User: The target is the HTH-type transcriptional activator mta from Pseudomonadota, possibly just one domain of it, and the binder is a 68-residue minibinder.

Target sequence: MMAEWYVKDLSKITWVSVQTLHHYDRIDLLKPSVCLSNGYRIYSEKDLLRLQQIIALKFFGFELSQIKALLAGSAGAIEHFSVQAKLLEQKAMTRLDALKQMLRL

Starting binder: MKEIIDKIIKLIGGPIFYELFKELLKELRKASPEERKKTLKKMEELGKLQHEFYEEGPEKFLEKIAKN

This is the structural model for those sequences.
Amino acid sequence: MMAEWYVKDLSKITWVSVQTLHHYDRIDLLKPSVCLSNGYRIYSEKDLLRLQQIIALKFFGFELSQIKALLAGSAGAIEHFSVQAKLLEQKAMTRLDALKQMLRL
Amino acid sequence: MKEIIDKIIKLIGGPIFYELFKELLKELRKASPEERKKTLKKMEELGKLQHEFYEEGPEKFLEKIAKN
Repeated sequence: MMAEWYVKDLSKITWVSVQTLHHYDRIDLLKPSVCLSNGYRIYSEKDLLRLQQIIALKFFGFELSQIKALLAGSAGAIEHFSVQAKLLEQKAMTRLDALKQMLRL
Repeated sequence: MKEIIDKIIKLIGGPIFYELFKELLKELRKASPEERKKTLKKMEELGKLQHEFYEEGPEKFLEKIAKN
């Protein structure tokens, strides 16, 4: 069964403020999968994973407009970041092993 | 195109947290109602760790992980 979250629940799970999630919706960076007629927003598992992508790219110094372009599939953005992506992969594998040990995964 | 973008996001976008959330989502799908609460708590803990990673930066975070 696939999980869905209201904005408050997604905020609690991801430690991203509700204000930030509203901002991402407003600028079309992360829109909920469903917006109910009463204004409630419902986020899916795909939206959670997209949020993780946004957080990671922002952490590595990309501006929100660059993140939006990259996630939208801009060919120029993809080519521009490919070299950096290889370097980050090597670092990430070492960090992943350490995090798995800390989280007992 | 989609595959290339997904690959770049996995590499640039912090594959550590993305992959761990992805693993926890798989666990959540298979969870019984009782196990679901435990998995959601793991996701909250992962989210907290990600937030600390974002706040402290990669060098400080790596030093903290290396000590533990």

Where is the site?

Advisor: It spans the target's N-terminal loop, the stretch from K12 to W15, and helical segments from E45 to F60 and I78 to M93. The starting binder cannot be placed on the target with confidence. All structures and binding effects here are computed, and none is measured.

User: What does I9E+P15L do to the starting binder?

Advisor: It ranks far better and becomes the incumbent, the design to beat. Both mutations are in helix 1. L15 rests against target I78 and S82, while E9 finds no lasting partner. Replacing proline may steady the helix as well as add a nonpolar contact, but the pair is not separated, so neither can claim the gain.

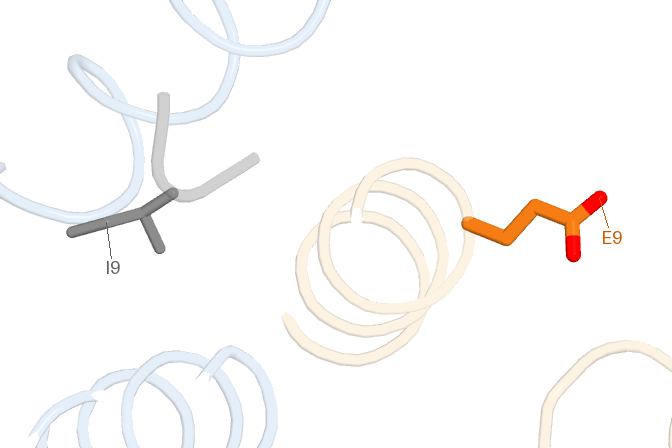
I9E, with the old binder laid onto the new pose and no target residue near enough to draw; close-ups show old side chains in gray, new ones in orange and target residues in blue. These views use one predicted model apiece and draw its polar contacts as dashes; a bond that most other predictions lack is treated as absent in the text.

User: How about L40Q, in helix 2?

Advisor: Computed binding goes up, and this candidate takes over as incumbent. Leucine only grazes target W5, and glutamine grazes W5 and I13. Binder F21 also gains contact with target I13, so the benefit may come from slightly different seating more than from the glutamine's own contacts.

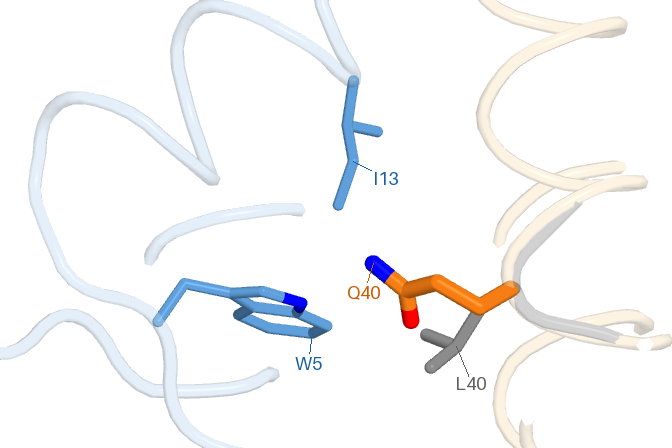
L40Q near target W5 and I13, with the old binder laid onto the new pose.

User: And L62W, in helix 3?

Advisor: The ranking is essentially unchanged, so the incumbent stays. Tryptophan keeps leucine's contact with target R95 and adds L99. Binder E9 gains salt bridges to target K91 and R95, while binder I8 loses target L88. The added contacts bring no net predicted benefit.

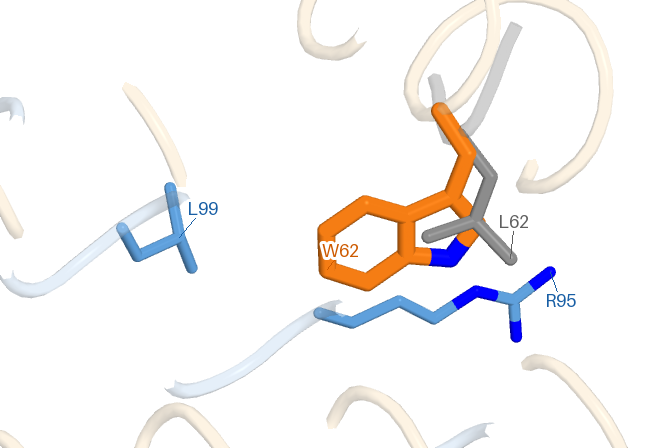
L62W with target R95 and L99.

User: What happens with K10N+F21S, both in helix 1?

Advisor: The candidate is far less likely to bind, by the model, and is dropped. N10 hydrogen-bonds to the backbone of target F59, which lysine only brushes. But the F21 ring lies against target I13, L48 and Q52, and serine merely skims L48, L49 and Q52. That lost packing is a plausible cause.

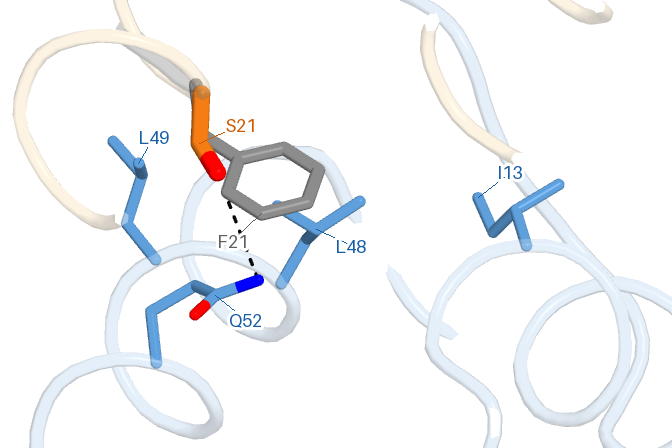
F21S with target I13, L48, L49 and Q52.

User: What about F21S alone?

Advisor: It ranks far worse than the incumbent, so this mutation is enough for a large loss. Serine hydrogen-bonds to target Q52 but gives up the ring's contacts with I13 and L48. A small polar group apparently cannot replace a broad nonpolar surface here.

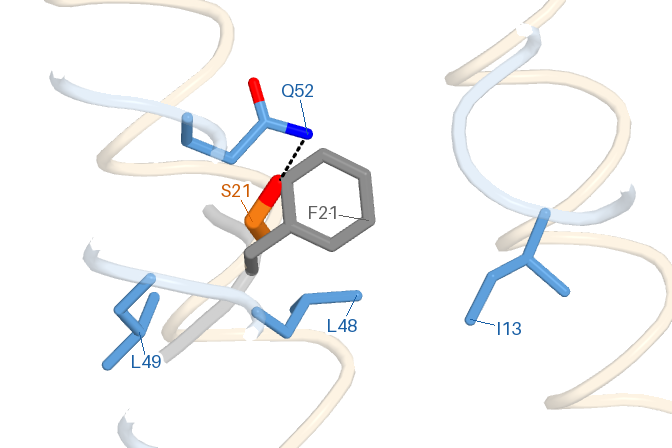
The single mutation F21S beside target I13, L48, L49 and Q52.

User: And F21G+E45R?

Advisor: Computed binding falls sharply, and the model can no longer place the binder reliably. Glycine removes the ring from target I13, L48 and Q52 and tends to loosen a helix. Binder E45, in helix 2, only grazes target L103 in the incumbent. The serine result makes position 21 the likelier cause, though the charge reversal may contribute.

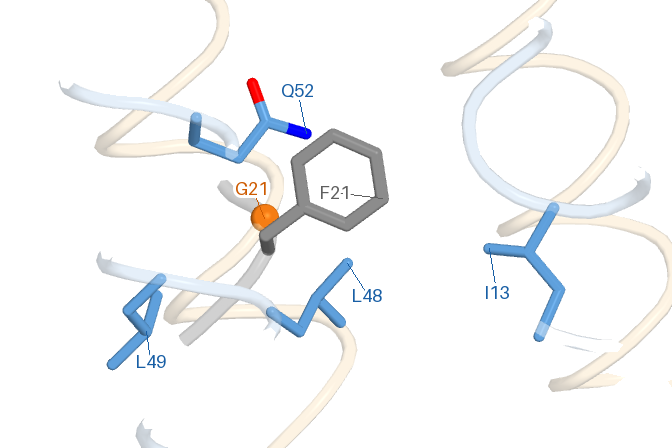
F21G with target I13, L48, L49 and Q52.

User: How does K7W+I12S fare?

Advisor: It ranks far worse. In helix 1, position 7 trades target F60 for F81, and S12 loses isoleucine's hold on target L88 and A92. New contacts from binder Y18 to target Q52 and binder F53 to target F59 do not compensate. The bulky tryptophan, the small serine or both could be responsible.

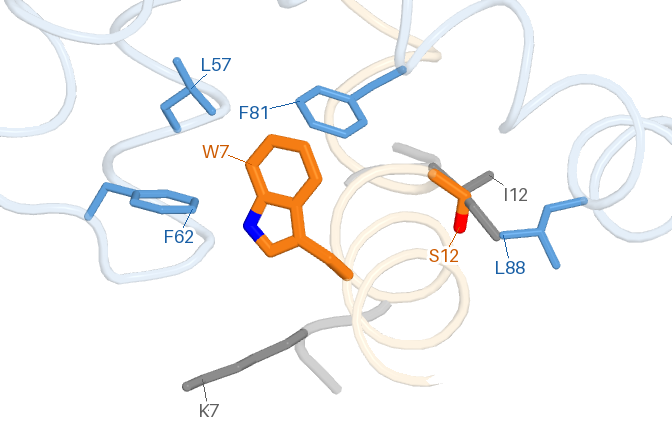
K7W+I12S with target L57, F62, F81 and L88, the old binder laid onto the new pose.

User: What does L25F+R29K+Q40K do?

Advisor: This is expected to reduce affinity greatly, and it leaves no dependable pose. In the incumbent's helix 1, L25 nestles against target W5, E45 and L49, while R29 touches target M2 and forms a salt bridge with target E45. Q40 makes only light contact. Phenylalanine might crowd the site, and lysine keeps arginine's charge without its reach, but the three effects cannot be separated.

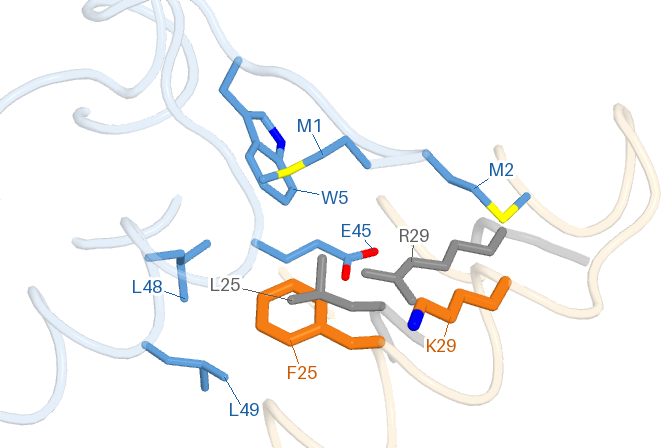
L25F+R29K with target M1, M2, W5, E45, L48 and L49.

User: And L11M+G14I+E27T, all in helix 1?

Advisor: Computed binding drops a long way. M11 keeps leucine's contacts with target F60 and F81 and adds Q84. Where glycine skims target A56 and I78, I14 presses against A56, F59 and F60. T27 loses a faint contact with target L105.

Some contacts form elsewhere, but binder F21 loses target I13, binder Y18 swaps target Q53 for Q52, and binder E44 loses its salt bridge to target K12. The added bulk may be nudging the helix out of place.

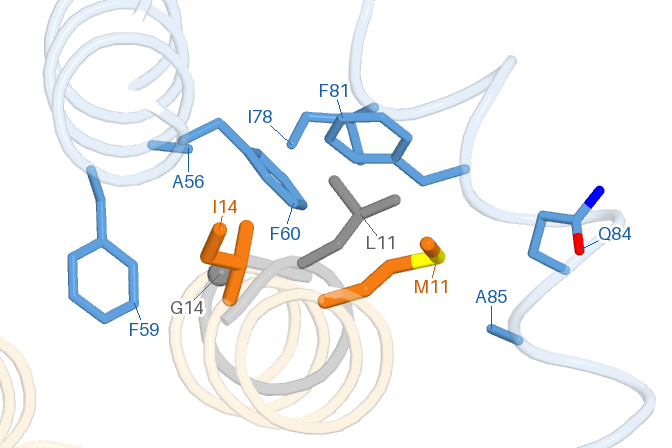
L11M+G14I with target A56, F59, F60, I78, F81 and Q84.

User: What about R29E+Q50R?

Advisor: It ranks worse than the incumbent. E29 still touches target M2 and E45, but the salt bridge becomes a meeting of negative charges. In helix 2, R50 keeps the hydrogen bond to target Q52, adds one to the backbone of T14 and contacts I55. Binder F21 loses target I13, and the bridge from binder E44 to target K12 breaks. Repulsion is a reasonable suspect, though it is not isolated.

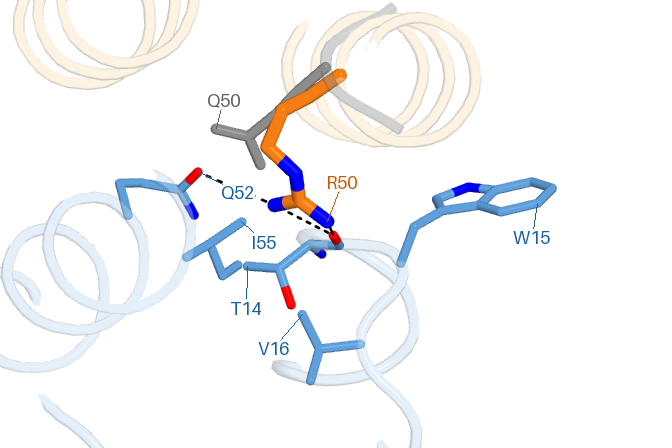
Q50R with target T14, W15, V16, Q52 and I55.

User: How does Y18F+E45N come out?

Advisor: By the model, it is much less likely to bind. In helix 1, F18 lies against target L49 and Q53 just as tyrosine does, and N45 still only brushes target L103. Binder F21 loses target I13, but these small shifts do not explain so large a drop.

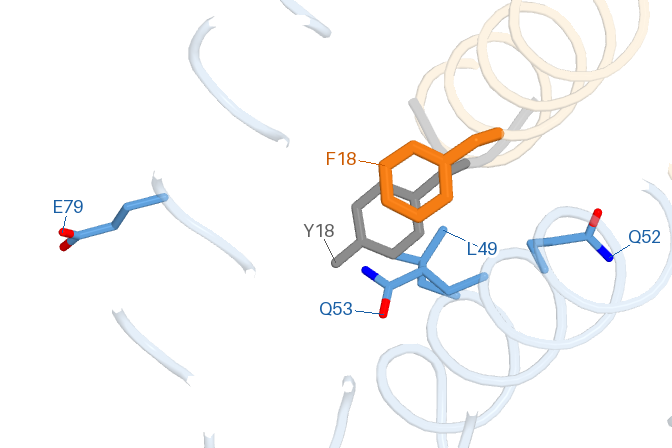
Y18F with target L49, Q52, Q53 and E79.

User: And L25M by itself?

Advisor: Computed binding goes down steeply. Methionine keeps target W5, E45 and L49 and even adds L48, while binder E44 loses target I13. The contacts offer little explanation. Leucine's compact, branched shape may suit this spot better than a longer, flexible chain, which would also fit the loss in the candidate containing L25F.

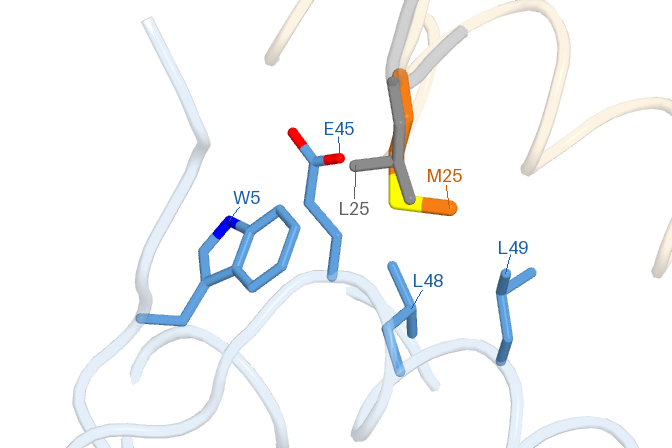
L25M with target W5, E45, L48 and L49.

User: What happens with E27Q+K42Q+L49F?

Advisor: It ranks far worse. Q27 grazes target L105, as glutamate does. In helix 2, Q42 turns a light touch on target L103 and R104 into a hydrogen bond with the L103 backbone, and F49 adds L103 to leucine's contact with target M102. These apparent gains leave the decline unexplained.

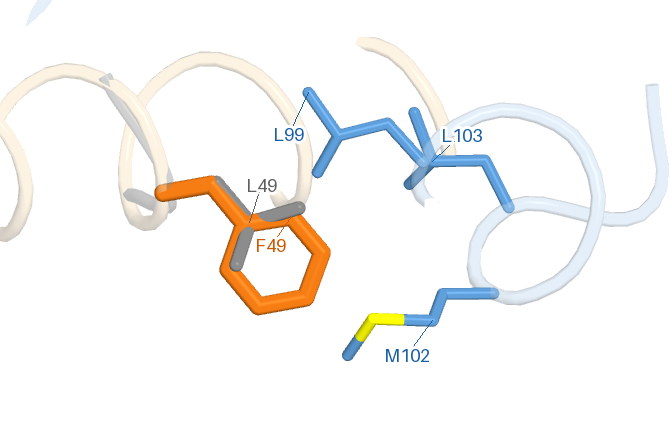
Binder L49F with target L99, M102 and L103.

User: What about L11A?

Advisor: A large reduction in affinity is expected. Leucine touches both target F60 and F81, whereas alanine reaches only F60. Binder K7 also loses target F60, and binder I8 loses target L88. Leucine seems to seat this end of helix 1 against the aromatic patch.

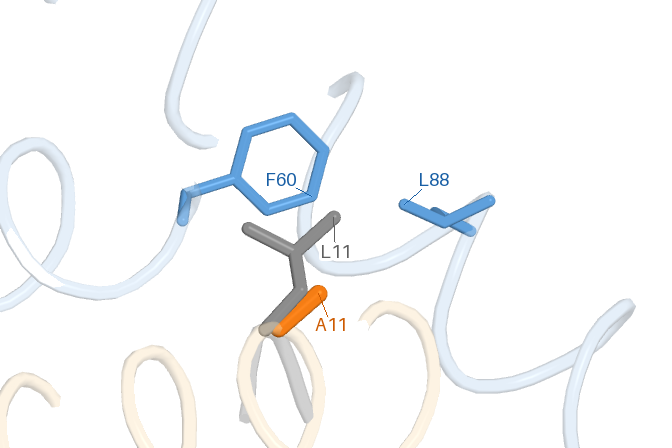
L11A with target F60 and L88, the old binder laid onto the new pose.

User: And K10N+I12E+L62W?

Advisor: Computed binding goes up, making this the new incumbent. N10 hydrogen-bonds to the backbone of target F59. E12 exchanges isoleucine's contacts with target L88 and A92 for a salt bridge to K86, although it also sits near the negative E89. W62 has no stable contact, and binder I8 loses target L88.

Since L62W alone is neutral, the new polar contacts are the likelier source of the gain, but neither is isolated. All three mutations carry forward.

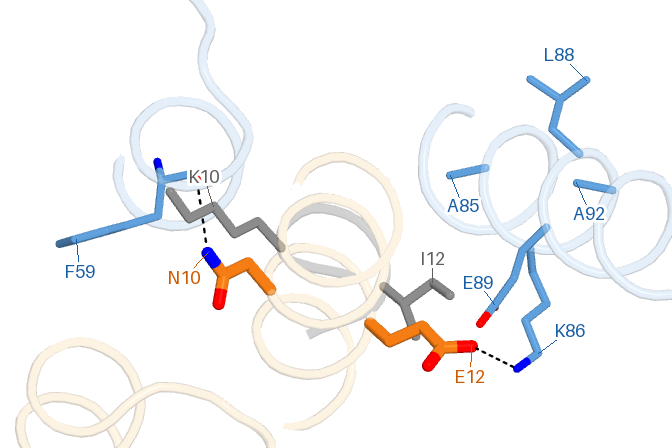
I12E+K10N with target F59, A85, K86, L88, E89 and A92.

User: How does E19S+F21S+L46V compare with that incumbent?

Advisor: It ranks far worse. In helix 1, S19 removes a negative charge near target E79, which might seem helpful. S21 replaces the ring's packing against target I13 and Q52 with a hydrogen bond to Q52. Position 46, in helix 2, has no regular partner either way. Any relief from repulsion appears to be outweighed.

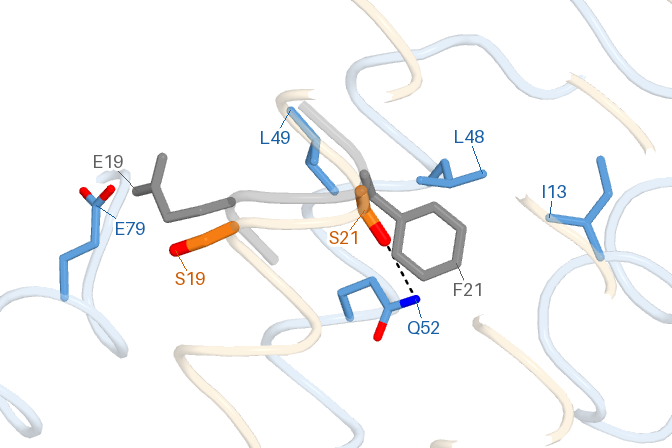
F21S+E19S with target I13, L48, L49, Q52 and E79.

User: And F21S+L46V+K64R?

Advisor: The model makes it less likely to bind than the incumbent. Neither position 46 nor position 64, in helix 3, holds the target before or after. The visible change is again at 21, where serine bonds to target Q52 and lets go of I13.

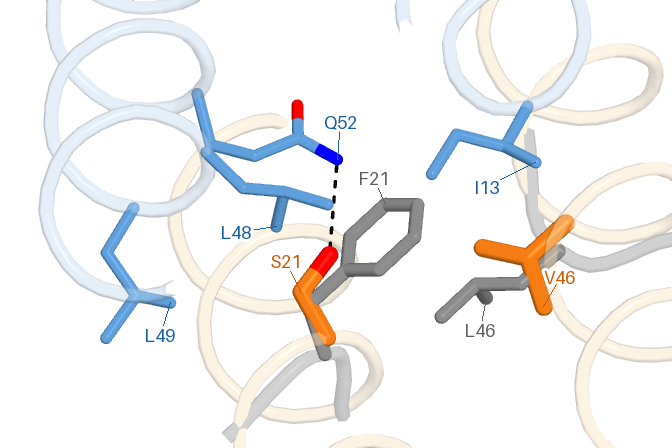
F21S+L46V with target I13, L48, L49 and Q52.

User: What does F21S alone do on this incumbent?

Advisor: Computed binding goes down, though less steeply than on the earlier incumbent. The hydrogen bond to target Q52 returns and binder L15 gains target I78, yet these do not make up for the ring. The preference for phenylalanine over serine holds in both backgrounds.

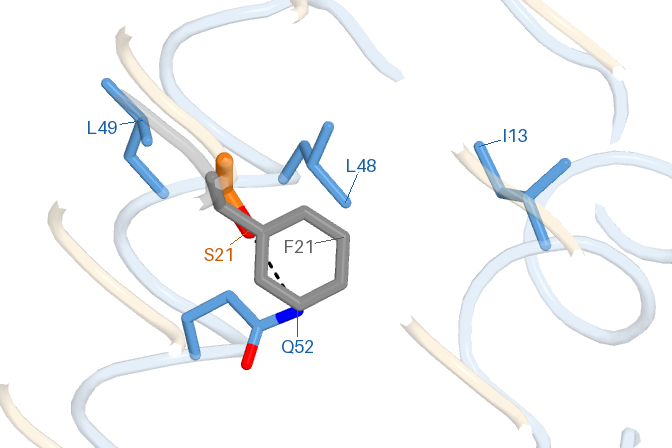
F21S beside target I13, L48, L49 and Q52.

User: What about K22F, in helix 1?

Advisor: It ranks worse, and the incumbent stands. Phenylalanine keeps lysine's contact with target L49 but cannot form its salt bridge to E79. The pose shifts: binder E9 pairs with target K91 and R95, and target F81 touches binder L15 instead of L11. The salt bridge may help hold the helix in register.

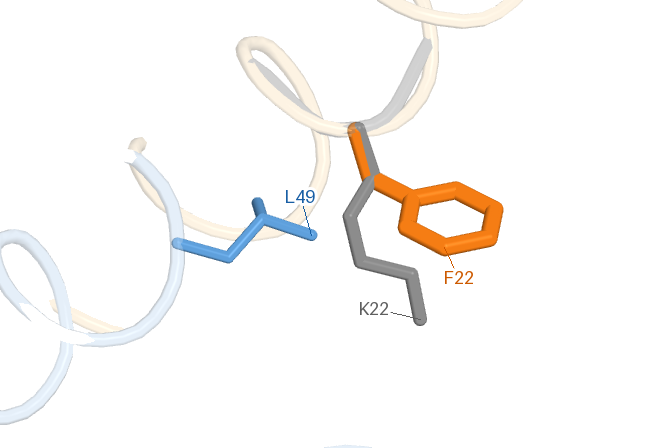
K22F with target L49, the old binder laid onto the new pose.

User: Which design is best overall?

Advisor: The one carrying I9E+K10N+I12E+P15L+L40Q+L62W. It ranks far better than the start and has a confidently predicted interface.

Final binder: MKEIIDKIENLEGGLIFYELFKELLKELRKASPEERKKTQKKMEELGKLQHEFYEEGPEKFWEKIAKN

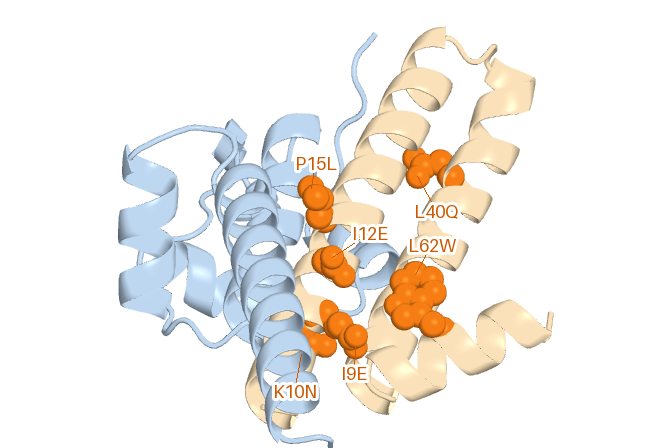
The final complex, with the target pale blue, the binder pale orange and side chains that differ from the start as orange spheres.

User: What does this target want from a binder?

Advisor: The predictions favor a helix with well-fitted nonpolar side chains along one face. Single mutations give the clearest support to leucine at binder 11, against target A56, F60, F81 and S82; phenylalanine at 21, against target I13 and Q52; and leucine at 25, against target W5, E45, L48 and L49. Binder L15 and Y18 fill in between, with less direct evidence.

Around that face, the predictions favor complementary charges: binder K22 with target E79 and, less certainly, binder R29 with target E45 and binder E12 with target K86. Binder N10 bonds to the target F59 backbone. Helix 2 adds support, with binder M43 on target W5, K48 and H51 on target W15, Q50 bonded to target Q52, and Y54 on target I55 and F59.

They argue against shrinking binder 11 or 21, putting methionine at 25, or trading the charge at 22 for a ring. Acid at 29 and bulk at 14 are suspect, though seen only in combinations. Extra contacts alone are a poor guide, since several candidates add them and still lose predicted affinity.